Designing a nanobody against a Pvc16 N-terminal domain-containing protein

The target is a Pvc16 N-terminal domain-containing protein from the Bacteroidota/Chlorobiota group, possibly a single domain of it.

Target sequence: MIYQAVSFLAEQLNHYLKTTDGNSTLASNFTQLRNVAHLTDDEIKNLNNILVTLVNVSEEFTMKNNPNYVRQGDNINYQNAPMYLNLYVLFSSCINTSYEKSLIYLSQIVEFFQGKNTFTKQNSPTTKTGMGDFRLHLDIYSPTFEQANYLWSTLGGKQFPYVLYRVRLVEIQRENVTETRGIIKQVELREKLS

Starting nanobody: QVQLVESGGGLVQAGGSLRLSCAASGFTSRILLVYWYRQAPGKEREWVAAINLRSGNTEYADSVKGRFTISRDNAKNTVYLQMNSLKPEDTAVYYCYVYRGSEYWGQGTQVTVSA

Here is the predicted structure of the unmutated complex.
């Protein structure tokens, strides 16, 4: 679930970057999962990559009076509540040989997720790491300078050009219809992620 | 209002060619990526090709690589899918898709490839 979601986003970003002007020769591993905290000084000298690091996970509690249900035509089917996770995903632009390129790539990351901030299996190109029955919603998370200092101190103290996204992972339940009732306005699972 | 309109579908024999069009209108901000998808009866919708409208660079699903070509005409605000060497397995409804603040799907155009 978590691995699949973070790996999927890295692959989607890499697809976008490869279609961007000047980038058609980027390697399949240009955007890769890596714990920035585990980089050695020797690795840093040779980096020419976008590194994707999961830096926090939290469960989102949804307190609602309404039952969860899915409309099928004129019927309502009740089912189990979906799981909500907040994944805090750090995108680090680690281009050791060119600070200018690192900033250009950073802008391209922001451009991509501003242009497409909702991902499903149905709306995304096929990747090696398939997207299960999840929906991902990305919002940029803008830390204060103090928060950024704490973050990068935890990651080993060497700050790269970066953006941080809050990724709301929603597990889509397809089974466990427990009750069917008459006509009601459909409540589509938009995941309350507005 | 925002619209995506596909055209160019039809019936063709195996080995033949078709060119699909996707006309986009009503978008207030610049479209970044246009995707082609297809859905065969009883199957899940699958990605076919993508084009970046800024750069013109493209990506393809492995199943169509070398046979299909996605292109653009910015003057007409239109994206094309040239489908060559068509196979019966290519039979599907073809959709263009844009994500820009919301999902936008075209109505689809039927492509049927007979043996």
């Amino acid at each position: 679930m978590i691995y699949q979601a973070v790996s999927f986003l890295a692959e989607q970003l890499n697809h976008y970057l490869k279609t961007t002007d000047g980038n058609s020769t980027l390697a399949s591993n240009f955007t890769q999962l890596r714990n920035v905290a585990h980089l050695t000084d020797d690795e840093i000298k040779n980096l020419n990559n976008i590194l994707v690091t999961l830096v926090n996970v939290s469960e989102e509690f949804t307190m609602k009076n309404n039952p969860n249900y899915v409309r099928q035509g004129d019927n309502i089917n009740y089912q189990n509540a979906p799981m909500y996770l907040n994944l805090y995903v750090l995108f680090s632009s680690c281009i050791n040989t060119s600070y200018e390129k690192s900033l250009i790539y950073l802008s391209q990351i922001v451009e991509f997720f501003q242009g497409k901030n909702t991902f499903t299996k149905q709306n995304s190109p096929t990747t090696k790491t398939g997207m299960g029955d999840f929906r991902l919603h990305l919002d940029i998370y803008s830390p204060t300078f103090e928060q950024a200092n704490y973050l990068w101190s935890t990651l080993g103290g060497k700050q790269f050009p970066y953006v941080l996204y809050r990724v709301r992972l929603v597990e889509i339940q397809r089974e466990n219809v427990t009750e069917t009732r008459g006509i009601i306005k459909q409540v589509e699972l938009r995941e309350k992620l507005s | 209002q925002v619209q995506l309109v596909e055209s160019g579908g039809g019936l063709v024999q195996a080995g033949g060619s078709l060119r699909l069009s996707c006309a986009a209108s009503g978008f207030t901000s610049r479209i970044l990526l246009v995707y082609w998808y297809r859905q065969a009866p009883g199957k899940e919708r699958e990605w076919v090709a993508a084009i970046n409208l800024r750069s013109g660079n493209t990506e393809y699903a492995d199943s169509v690589k070398g046979r299909f070509t996605i292109s653009r005409d910015n003057a007409k605000n239109t994206v094309y899918l040239q489908m060559n060497s068509l196979k019966p397995e290519d039979t599907a409804v073809y959709y263009c898709y844009v994500y820009r603040g919301s999902e936008y799907w075209g109505q689809g155009t039927q492509v049927t490839v007979s043996a």

The site spans two stretches of target helix and loop, H15 to D21 and E111 to P125. Numbering is sequential along each chain, not an antibody scheme, and all mutations are in the binder. Structures and outcomes alike are computed: a prediction, not an assay, decides each verdict. Each variant is built on and compared with the running best, initially the starting nanobody.

1. Q: Binder Y35 rests against target P125, and Y97 hydrogen-bonds to target N123. Does Y35H+Y97F raise predicted binding? A: It doesn't; it lowers it sharply, leaving no reliable pose. Phenylalanine lacks the hydroxyl for that bond and histidine offers a smaller ring, but their effects cannot be separated.

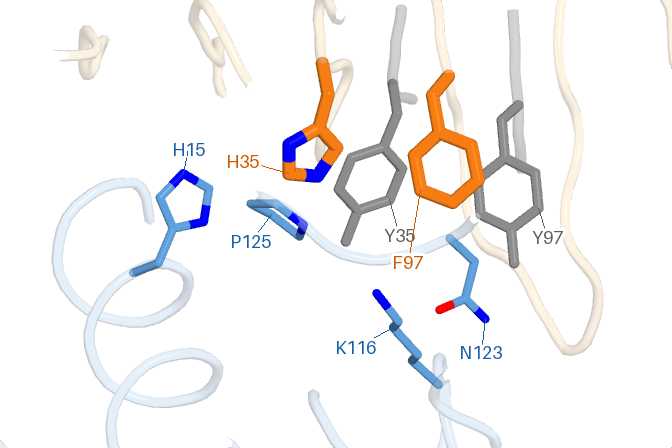
Y35H+Y97F near target H15, K116, N123 and P125, with old side chains gray, new ones orange and target residues blue. The close-ups each come from a single predicted structure, whose polar contacts are dashed; the discussion ignores those that don't recur across predictions.

2. Q: Binder S102, in CDR3, has no lasting contact with the target. Is predicted binding diminished in the S102G variant? A: No, it is about the same. Glycine makes no steady contact either, so the serine side chain seems dispensable.

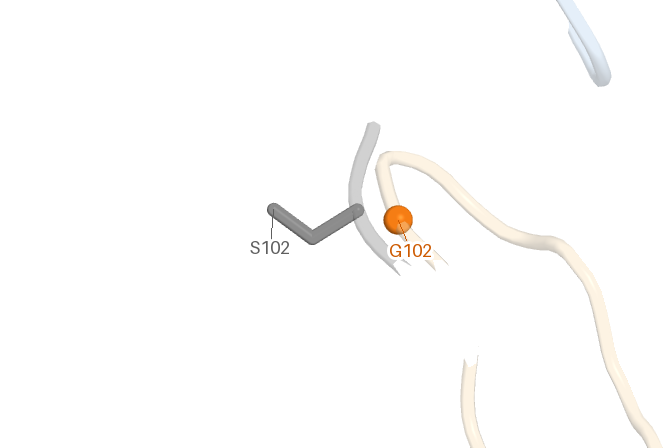
S102G, with no target residue close enough to draw.

3. Q: Binder R100 makes no steady contact, while E103 hydrogen-bonds to target N123. Is R100Y+E103P predicted to gain affinity? A: No, it loses a great deal, and the model cannot place the binder confidently. Proline removes the carboxylate and may distort CDR3, though the tyrosine could also contribute.

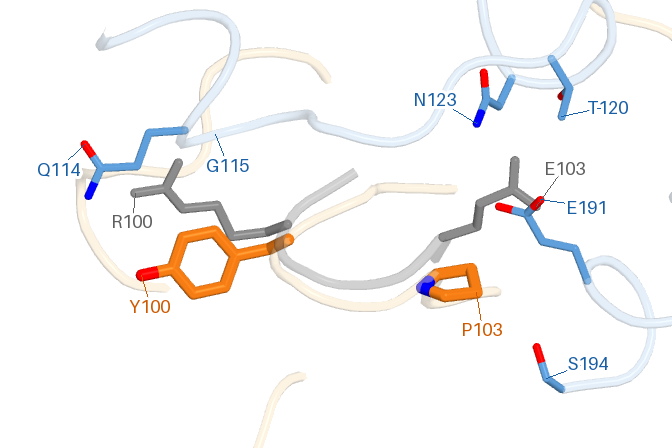
R100Y+E103P, with target residues including Q114, G115, T120 and N123.

4. Q: Binder L32 touches target Y16 and E111, while Y99 lies against target K116 and T118 and hydrogen-bonds to N117 and T118. For predicted binding, is L32I+Y99R an upgrade or a downgrade? A: A large downgrade, with no dependable pose. Arginine replaces a ring with a positive charge beside a target lysine, a plausible cost, but L32I is not tested alone.

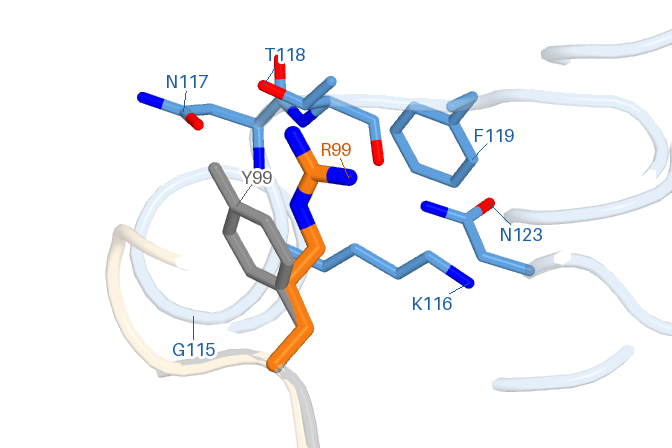
Y99R laid onto the earlier design's pose, near target K116, N117, T118 and N123.

5. Q: Does E103L, which alone replaces the glutamate bonded to target N123, sacrifice predicted binding strength? A: Yes, heavily, and the pose becomes uncertain. Leucine's side chain cannot hydrogen-bond, and this spot probably prefers a polar or acidic group.

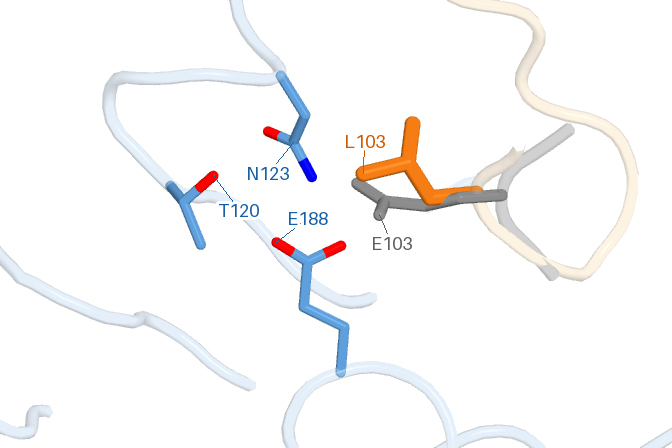
E103L near target T120, N123 and E188.

6. Q: Y99K replaces the tyrosine that engages target K116, N117 and T118. Does it raise predicted binding? A: It doesn't; binding falls steeply, and no convincing pose emerges. A flexible, positive chain seems a poor substitute for a broad ring, which suggests Y99R could account for the loss in variant 4.

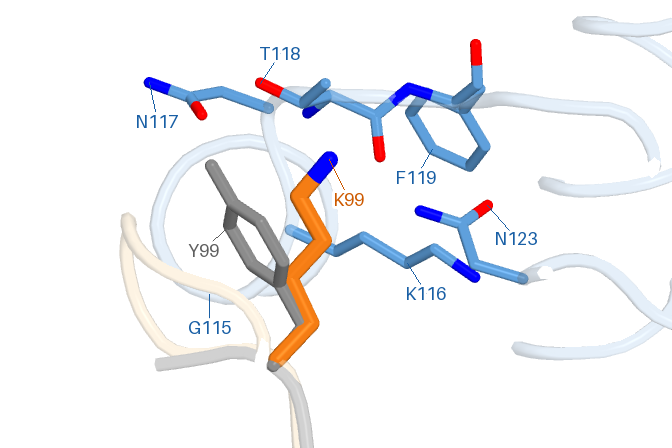
Y99K laid onto the earlier design's pose, near target K116, N117, T118 and N123.

7. Q: Binder R100 has no consistent partner on the target. Is predicted binding diminished in the R100T variant? A: Yes, it is diminished, and the placement is unreliable. Contacts don't explain this; arginine may help shape CDR3.

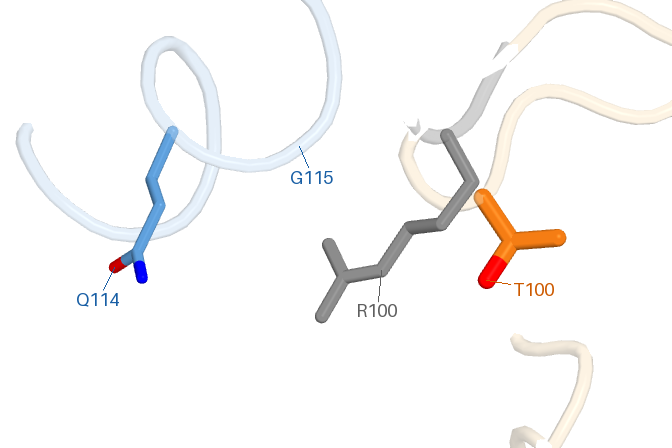
R100T near target Q114 and G115.

8. Q: Y35F removes only the hydroxyl from the ring that meets target P125. Is it predicted to gain affinity? A: No, it reduces affinity and leaves the pose in doubt. The hydroxyl seems to matter, although it has no evident hydrogen bond to the target.

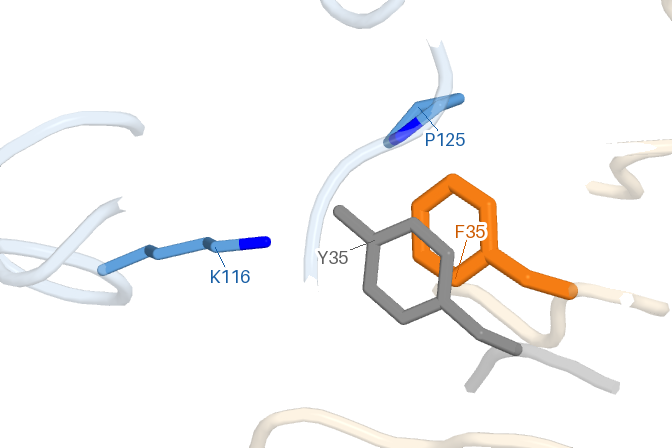
Y35F near target K116 and P125.

9. Q: Binder T28, in CDR1, makes no steady contact, and T58, in CDR2, only grazes target T19. For predicted binding, is T28I+T58A an upgrade or a downgrade? A: An upgrade, and it becomes the running best. Neither new residue steadily touches the target, but binder N52 gains a hydrogen bond to target T19 while E103 loses its bond to target N123. The benefit may be indirect and cannot be assigned to either mutation.

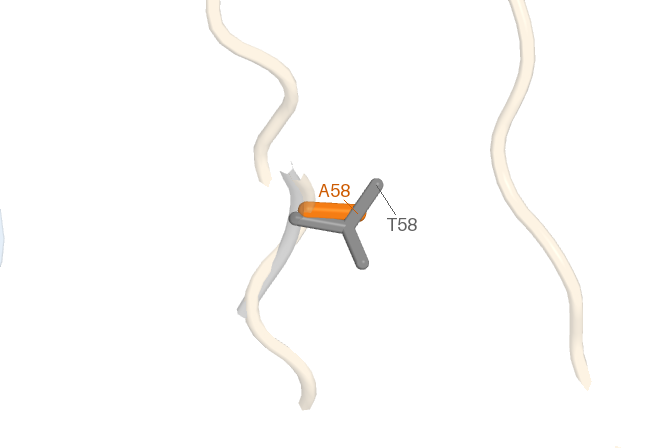
T58A, with no target residue near enough to show.

10. Q: Binder L33, in CDR1, sits against target Y16. Does L33Y sacrifice predicted binding strength? A: Yes, severely, and no trustworthy pose remains. Tyrosine is probably too bulky or polar for a hydrophobic spot that leucine fits.

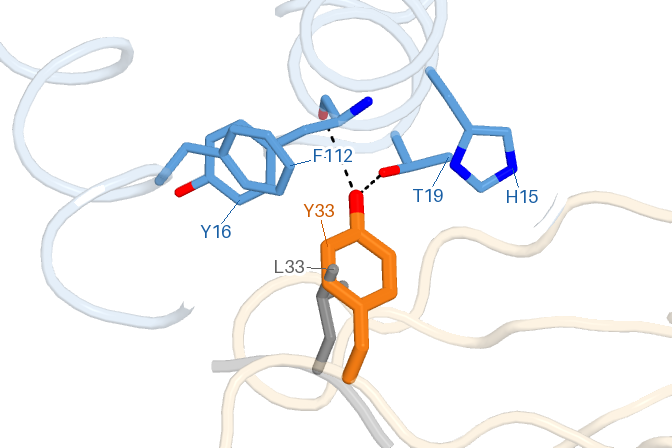
L33Y near target H15, Y16, T19 and F112.

11. Q: Y35I puts a branched aliphatic group in place of the ring against target P125. Does it raise predicted binding? A: It doesn't; it lowers it greatly. Isoleucine still reaches P125, binder W47 picks up target T126, and binder E59 shifts from target H15 to T19. Touching the proline is evidently not enough; together with Y35F, this suggests both ring and hydroxyl count.

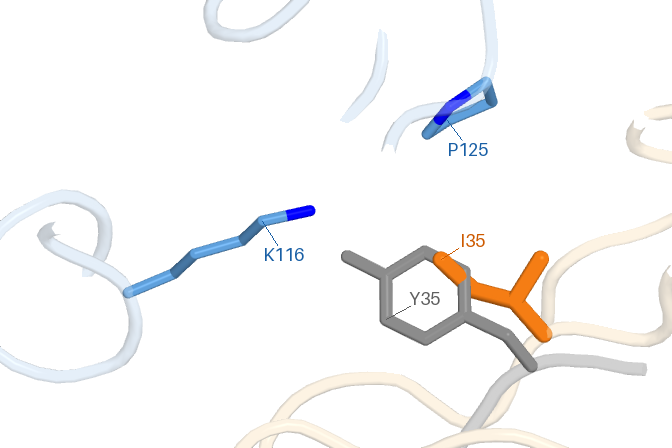
Y35I beside target K116 and P125.

12. Q: Binder S55, in CDR2, hydrogen-bonds to the backbone of target T19 and touches D21. Is predicted binding diminished in the S55R variant? A: Yes, diminished. Arginine still touches D21 but forms no salt bridge and drops the backbone bond. Binder N52 now bonds to that backbone, and Y37 and E59 add packing, apparently without compensating. A small hydroxyl seems better suited here.

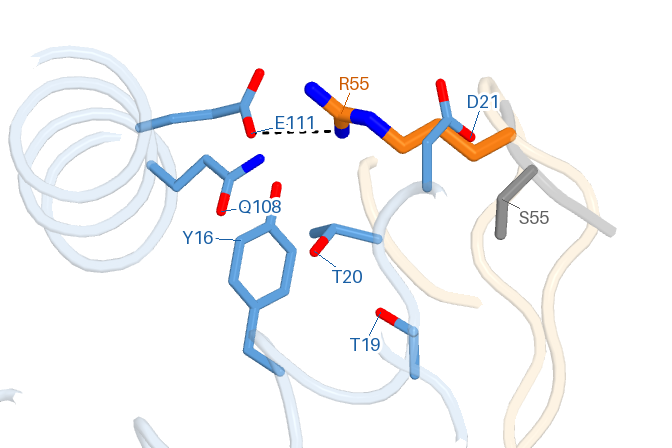
S55R with target residues including T19, T20, D21 and E111.

13. Q: Y99N puts a small amide in place of the tyrosine spanning target K116 to T118. Is it predicted to gain affinity? A: No, affinity drops sharply. Asparagine touches K116 and bonds to the T118 backbone, but loses the N117 bond and the packing on T118. Binder L33 gains target F112 and E103 regains its bond to target N123, yet these seemingly cannot replace the ring.

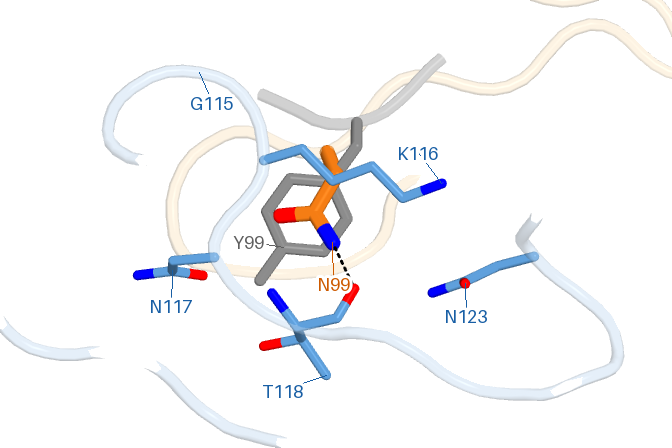
Y99N near target K116, N117 and T118.

14. Q: Binder N57, in CDR2, leans on target T19 and hydrogen-bonds to its backbone. For predicted binding, is N57G an upgrade or a downgrade? A: An upgrade, carried forward as the running best. Glycine hardly reaches T19, binder E59 now packs against that residue, and binder L32 loses target E111. Lost contacts don't explain a gain; glycine may let the loop settle more comfortably.

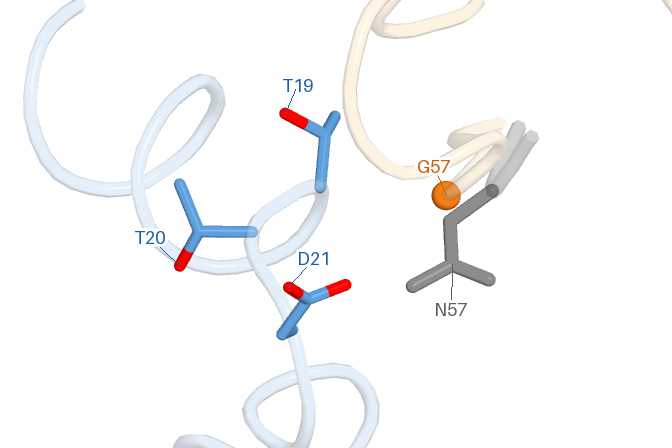
N57G near target T19, T20 and D21.

15. Q: Binder E103 now touches target N123 without a hydrogen bond. Does E103D sacrifice predicted binding strength? A: No, strength improves, and this becomes the running best. Aspartate keeps the contact and restores the bond. Its shorter chain probably positions the carboxylate better, while retaining the polarity that leucine and proline lack.

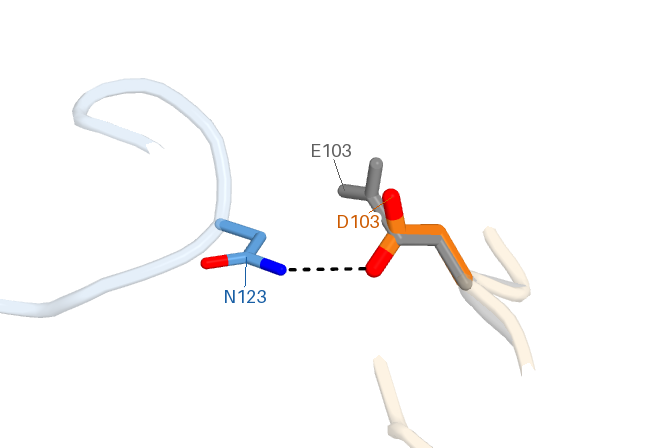
E103D beside target N123, with the old binder laid onto the new pose.

16. Q: Binder A50, in CDR2, just brushes target H15. Does A50L raise predicted binding? A: It doesn't; binding is roughly flat, so alanine stays. Leucine reaches target P125 and binder E59 gains a hydrogen bond to target H15, but binder L33 loses target T19. These changes may cancel.

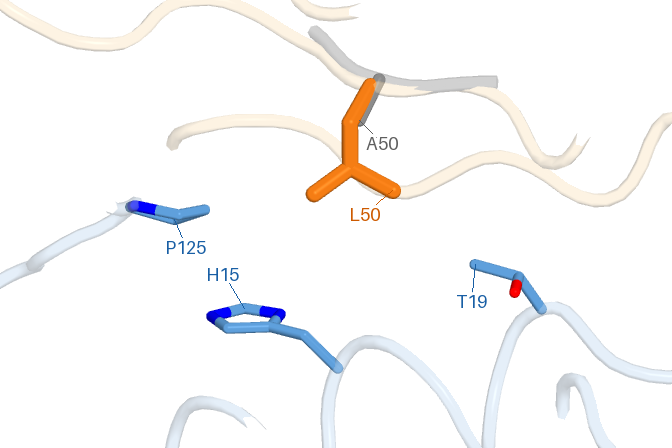
A50L near target H15, T19 and P125.

17. Q: Binder Y99 covers target G115, K116 and T118 and hydrogen-bonds to N117 and T118. Is predicted binding diminished in the Y99W variant? A: No, it is essentially undiminished, though tyrosine is kept. Tryptophan lies against K116 and T118 without either hydrogen bond. Given the losses with lysine and asparagine, a large aromatic surface appears to matter more than those bonds.

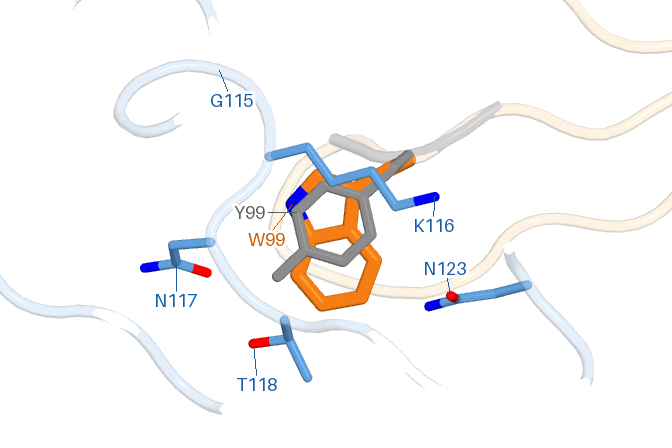
Y99W near target G115, K116, N117 and T118.

The overall best is variant 15, carrying T28I+N57G+T58A+E103D. Its interface is confidently modelled, and its predicted binding is far better than the start's.

Final sequence: QVQLVESGGGLVQAGGSLRLSCAASGFISRILLVYWYRQAPGKEREWVAAINLRSGGAEYADSVKGRFTISRDNAKNTVYLQMNSLKPEDTAVYYCYVYRGSDYWGQGTQVTVSA

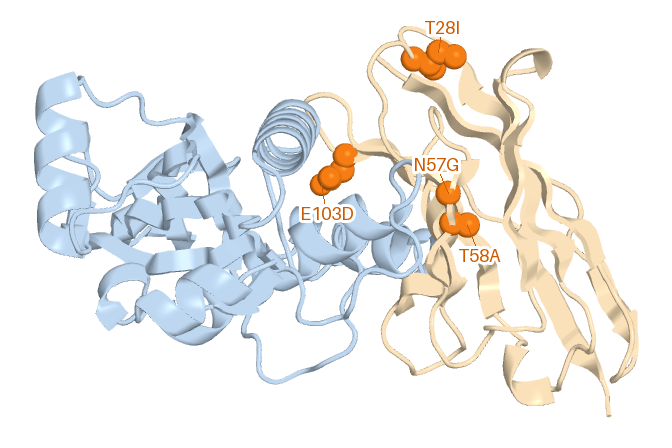
The final complex, with the target pale blue, the binder pale orange and side chains that differ from the start as orange spheres.

What does this target want from a binder? The predictions favor a large aromatic at binder position 99 against target K116 and T118, tyrosine at 35 against target P125, and a short acid at 103 for target N123. Near target Y16 and T19, they favor leucine at 33, serine at 55 and glycine at 57. R100 is worth keeping despite its lack of steady contact, and T28I+T58A is supported only as a pair.

Other modelled contacts are never tested alone. Binder Y37 and Y97 hydrogen-bond to the target loop around N123, N52 bonds to target T19, and L32 and W47 add packing. Binder E44, R54 and E59 form salt bridges with target K121, E111 and K18, respectively.

The predictions argue against lysine or asparagine at 99, leucine at 103, phenylalanine or isoleucine at 35, threonine at 100, and the bulk of tyrosine at 33 or arginine at 55. Glycine at 102 and leucine at 50 are tolerated but bring no expected gain.